The target was the large ribosomal subunit protein bL21 of Pseudothermotoga lettingae.

Target sequence: MYAIIETGGKQYKVSEGDTIAVEKLSVKQGEQIVFERILHLSTDGTVKIGQPYVEGCTVKGTVLSHERARKVVVVKYRPRKNYRRERGHRQWFSLVKIDKIEIEKTS

Starting minibinder sequence: DEALDEFFNFFETLLKNFENGKPSPYSDETIQIIADDLAIRLIKSKKHFKRFKRFYRRLLRKYGKKDNPKIKKLLRILKRVFKEVERAYNQ

The predicted pose of the binder on its target:
Amino acid sequence: MYAIIETGGKQYKVSEGDTIAVEKLSVKQGEQIVFERILHLSTDGTVKIGQPYVEGCTVKGTVLSHERARKVVVVKYRPRKNYRRERGHRQWFSLVKIDKIEIEKTS
Amino acid sequence: DEALDEFFNFFETLLKNFENGKPSPYSDETIQIIADDLAIRLIKSKKHFKRFKRFYRRLLRKYGKKDNPKIKKLLRILKRVFKEVERAYNQ
């Protein structure tokens, strides 16, 4: 059983018990996050592919930490030194443990 | 059966959108994950693989000559699914 979620403009394959690194969330460390933008849900008995989002499905997780991506020294005063610093480097991301994939049946 | 219809509708909708110049709301990685899931399900059912072969051949007739990089890429993904499943049944 897995879902594909969308957050921060990116898409992640998740299963219950996974830890994923996502674009930084505004949720504090130790608190619950609920992902409602679900693109795809796959179980043994049910497959749902959204157009683009699946209705009646949520993914609940716990924010473990907020961490910085690889070092990019933006405070150094050297023109063009870090011309590409934003193209592969995010300053912050969130580690999230996936606790539960919930499916609400629609009529 | 209904699961297979979801996969077929997904791929056909993407091809139709690409033909009309519309972008995919799905990343390349997401499309590959869905294709891999389809392949696993086809390996488990020869009946479903027979339906997929008809579907794939129809898509090749409709889209196989299109000079569109996104269409070509998607058809290559489906070709890989076909060959992977075919190999699994031949072993």

All structures and binding outcomes described here were computed rather than measured.

The first mutant of the starting design, the initial reference, combined E6T, F10V and D37Y. In the binder's first helix, E6 had packed against target V47 and F10 against target I49; in the second, D37 had hydrogen-bonded to target Y2 and S42 and rested against Y2. Predicted affinity fell sharply relative to the reference. The mutant could not be placed reliably on the target, so no single substitution could be blamed.

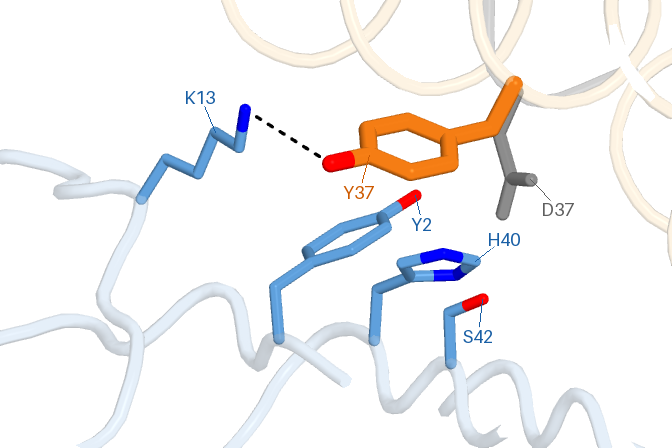
D37Y near target Y2, K13, H40 and S42, with the old side chain in gray, the new one in orange and target residues in blue. Here and below, any dashes link polar atoms that lie close in one sampled model; the description keeps to bonds found in a majority of the models.

N9S, Y26L and I34V came next. Binder N9 had grazed target Q51, loop residue Y26 had lain against L39 and hydrogen-bonded to the G50 backbone, and I34, in the second helix, had touched H40 and I49. After these substitutions, the binder was predicted to bind more loosely. S9 still grazed Q51, but L26 kept only L39 and V34 only H40, while binder F7 also lost I49. Thinner hydrophobic packing around I49 was a plausible cause.

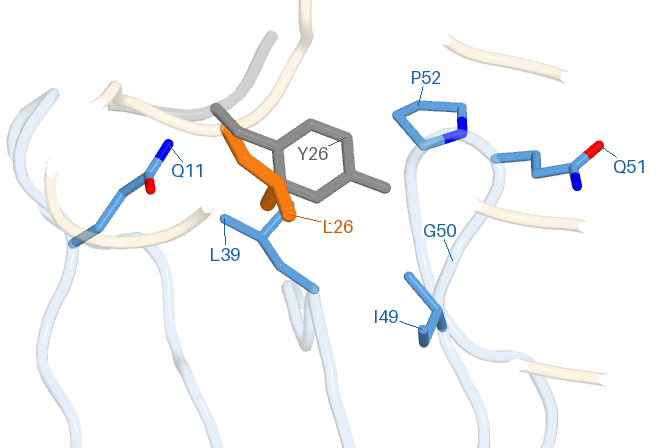
Y26L beside target L39, I49 and G50.

Another mutant joined E6V and F7L to D37Y. Binder E6 and F7 had both contacted target V47, F7 also reached I49, and D37 bonded to Y2 and S42. The mutant was dropped, with far weaker predicted binding. Again no dependable binding arrangement emerged. The recurrence of D37Y suggested that a bulky ring suited this polar site poorly, although it was never tested alone.

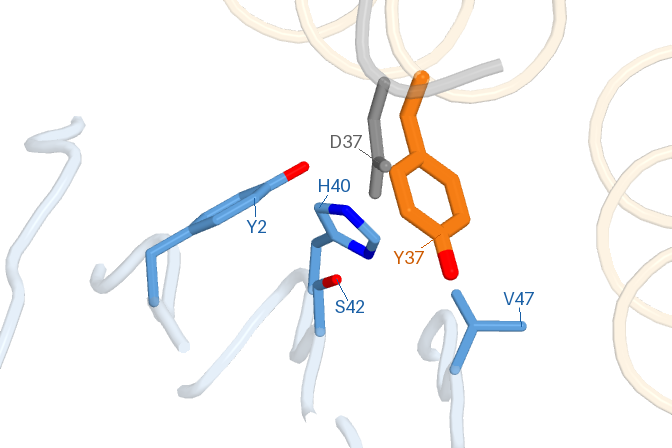
D37Y near target Y2, H40, S42 and V47.

D37E alone lengthened the binder's acidic partner for target Y2 and S42 by one methylene. Binding was evaluated computationally, and the substitution neither helped nor hurt appreciably. E37 kept both hydrogen bonds but no longer packed against Y2, suggesting that either carboxylate could serve in this background. D37 was retained.

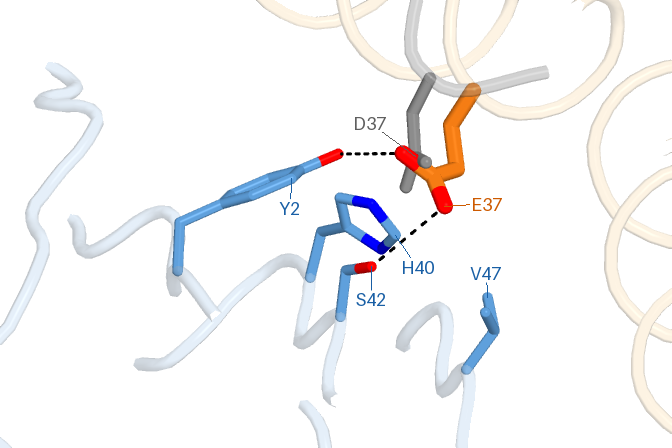
D37E beside target Y2 and S42.

D37E was then combined with T13N and R41F. Besides the bonds from D37, binder T13, in the first helix, had brushed target Q51, and R41, in the second, had hydrogen-bonded to S42 and the T43 backbone. The resulting complex was expected to be looser than that of the reference. N13 still brushed Q51, and E37 bonded to Y2 and S42 and lay against Y2, but F41 found no lasting contact. Phenylalanine cannot replace arginine's hydrogen-bond donors, making R41F the likeliest, though not isolated, cause.

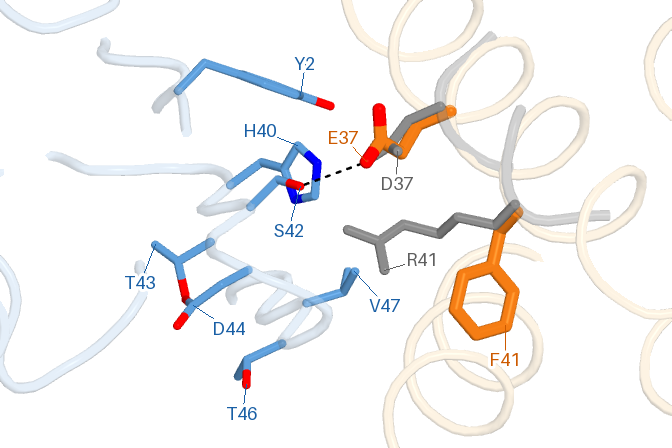
D37E and R41F near target Y2, S42 and T43.

E6P, F10L and D37N altered the binder residues that contacted target V47, I49 and the Y2/S42 pair, respectively. Predicted affinity rose, and this mutant became the reference. P6 and L10 both packed against I49, and N37 kept both hydrogen bonds without packing on Y2. Binder R41 gained contact with V47, whereas A3 lost V47 and I34 lost I49. Nonpolar proline, often tolerated early in a helix, may have suited the hydrophobic surface, and a neutral amide may have suited the hydroxyls of Y2 and S42, but their contributions could not be separated.

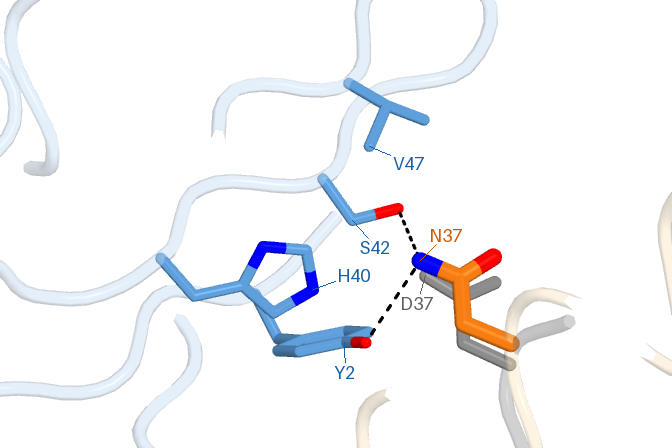
D37N beside target Y2 and S42.

N37E replaced the binder's amide, bonded to target Y2 and S42, with a longer, charged side chain. After this substitution, the binder was expected to bind much more loosely. Both hydrogen bonds survived, but binder R41 lost V47. Glutamate had matched aspartate in the starting design, so this result suggested that the neutral amide was preferable to either acid, or that the new background left less room for length.

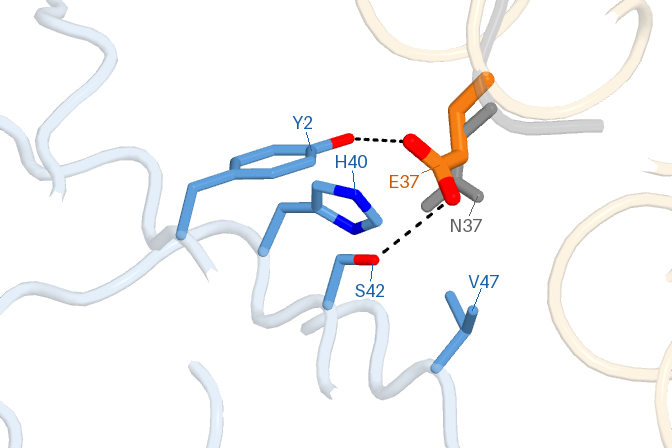
N37E beside target Y2, S42 and V47.

N68S changed a binder loop residue that had no persistent contact with the target. The mutant brought no predicted gain or loss of note, and N68 was kept. S68 likewise stayed clear of the target, which probably explained the indifference.

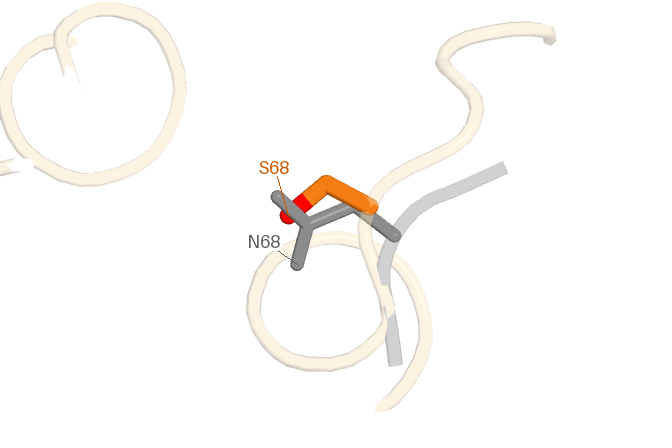
N68S, with no target residue close enough to be drawn.

N37M placed a flexible, nonpolar side chain where the binder had hydrogen-bonded to target Y2 and S42. When binding was modelled, the substitution hurt it severely. No reliable placement was found, consistent with methionine being a poor partner for the two hydroxyls.

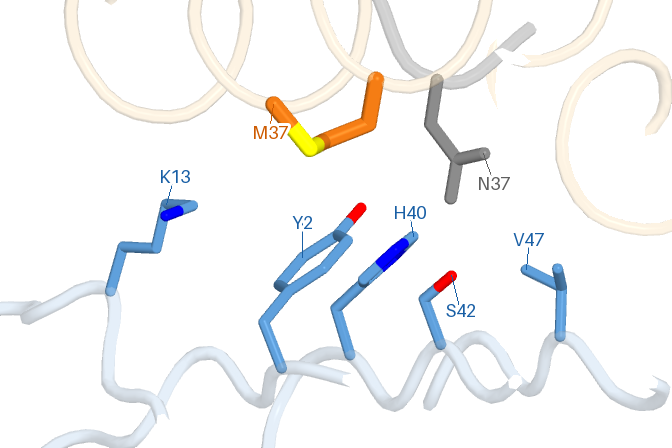
N37M near target Y2, H40 and S42.

N37Q retained the amide that had engaged target Y2 and S42 but extended it by one methylene. The complex was predicted to be far looser than with the reference. Q37 merely rested against Y2, and binder R41 lost its hydrogen bonds to S42 and T43, although I34 regained I49. The amide apparently had to lie at the right distance from the helix to preserve this polar network.

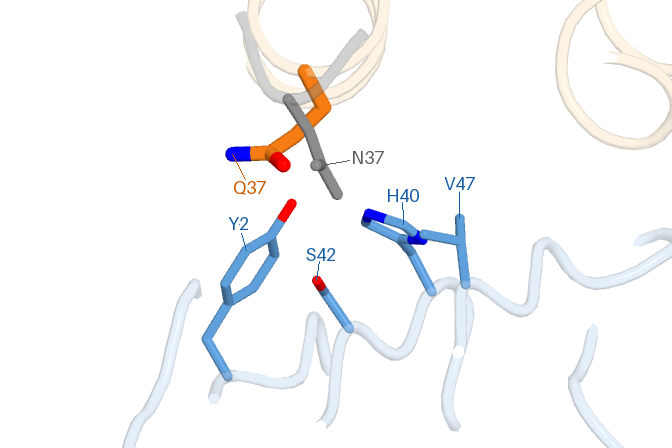
N37Q beside target Y2, S42 and V47.

I33P changed a residue in the binder's second helix that had packed against target Y2, I4 and K13. Predicted affinity dropped steeply, and the mutant had no well-defined position on the target. Proline within a helix removes a backbone hydrogen bond, so it probably distorted the helix as well as sacrificing isoleucine's packing.

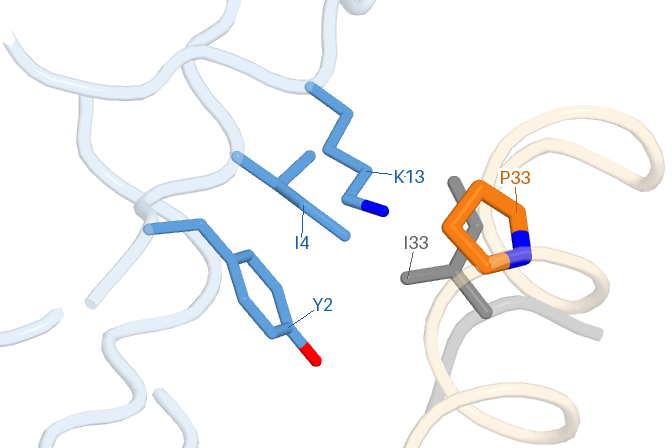
I33P near target Y2, I4 and K13.

Y26F removed the hydroxyl from the binder loop residue that had contacted target L39 and hydrogen-bonded to the G50 backbone. After this substitution, the binder was predicted to bind more tightly, and the mutant became the reference. The bond to G50 disappeared, but F26 packed against both L39 and I49, and binder I34 recovered I49. Freed of its hydroxyl, the ring may have settled further into the hydrophobic patch, more than repaying the lost bond.

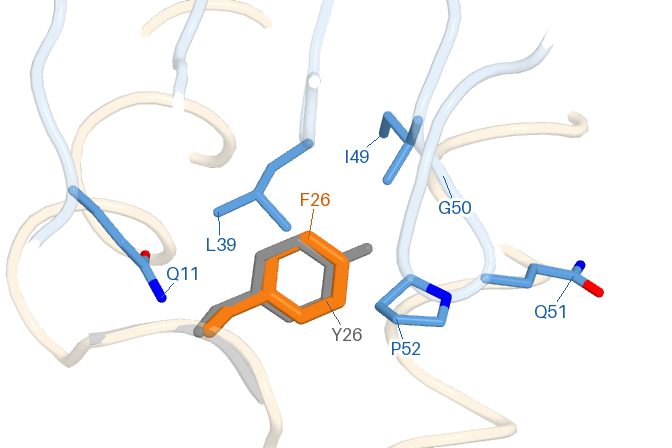
Y26F beside target L39, I49 and G50.

P6L, S27H and I34W were introduced together. In the reference, binder P6 touched target V47 and I49, loop residue S27 hydrogen-bonded to Q11 through both backbone and side chain, and I34 lay against H40 and I49. This mutant was discarded, as its predicted binding was far poorer. It could not be positioned with confidence, leaving the new contacts unknown. All three replacements were larger, so crowding was a possible explanation.

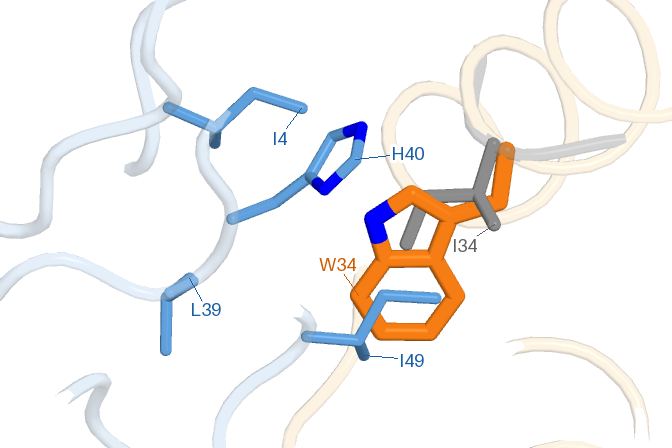
I34W near target I4, L39, H40 and I49, with the mutant laid onto the earlier design's pose.

I33V removed one methyl group from the binder side chain that had packed against target Y2, I4 and K13. In the computed evaluation, this harmed binding greatly. The binder shifted on the target, V33 made no stable contact, and binder R41 lost its bonds to S42 and T43. Isoleucine's full reach seemed necessary to hold the second helix in place.

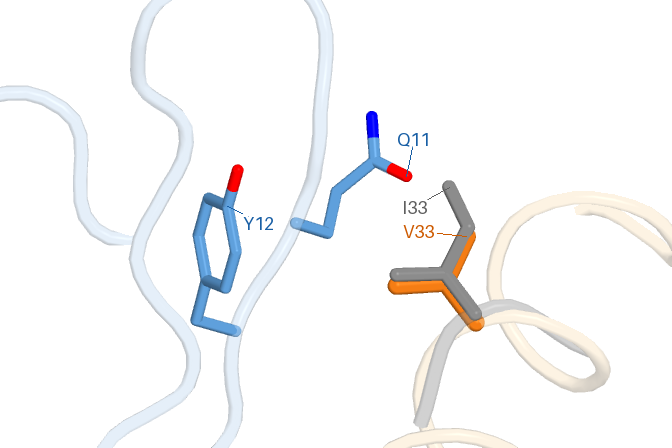
I33V near target Q11 and Y12, with the old binder laid onto the new pose.

F26L exchanged the binder's ring, seated against target L39 and I49, for a smaller aliphatic group. The modelled complex was much looser than that of the reference. L26 reached only L39, and binder I34 again lost I49. As in the earlier mutant containing Y26L, leucine appeared too small to complete this hydrophobic cluster.

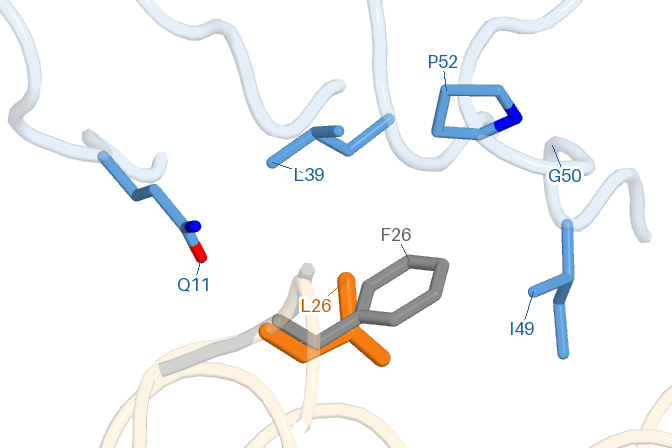
F26L beside target L39 and I49.

I33L preserved the size of the binder residue touching target Y2, I4 and K13 but moved its branch point. Predicted affinity fell markedly. L33 retained I4 and K13 but lost Y2, suggesting that shape mattered here as well as hydrophobic volume.

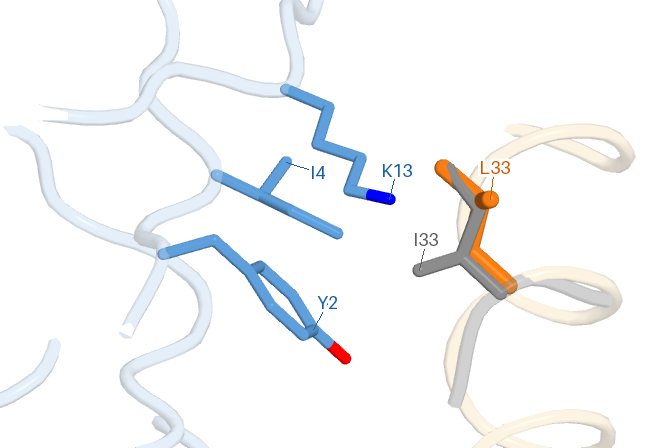
I33L beside target Y2, I4 and K13.

The best design overall carried E6P, F10L, Y26F and D37N. It had a confidently modelled interface and was predicted to bind far better than the starting design.

Final sequence: DEALDPFFNLFETLLKNFENGKPSPFSDETIQIIADNLAIRLIKSKKHFKRFKRFYRRLLRKYGKKDNPKIKKLLRILKRVFKEVERAYNQ

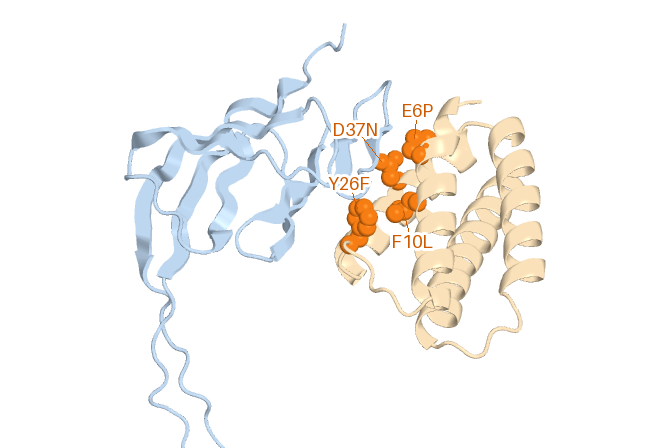
The whole final complex, with the target in pale blue, the binder in pale orange and side chains that differ from the start as orange spheres.

Taken together, the predictions favored close hydrophobic packing around target I49, supplied by binder P6, F7, L10, F26 and I34, with P6 and F7 also covering V47. At binder position 26, phenylalanine, spanning L39 and I49, was preferred to tyrosine or leucine. Position 33 called for isoleucine against target Y2, I4 and K13, since valine, leucine and proline each carried a large predicted penalty.

Among the polar contacts, the predictions favored a short amide at binder position 37 for target Y2 and S42, and supported keeping R41 for S42 and the T43 backbone. Binder P25, S27 and T30 hydrogen-bonded to target Q11 in both the starting and final designs, although none was varied alone. In the improved background, longer side chains at position 37 were best avoided, whether charged, neutral or nonpolar. Bulky aromatics at positions 34, 37 and 41 were also suspect, on the weaker evidence of combined substitutions.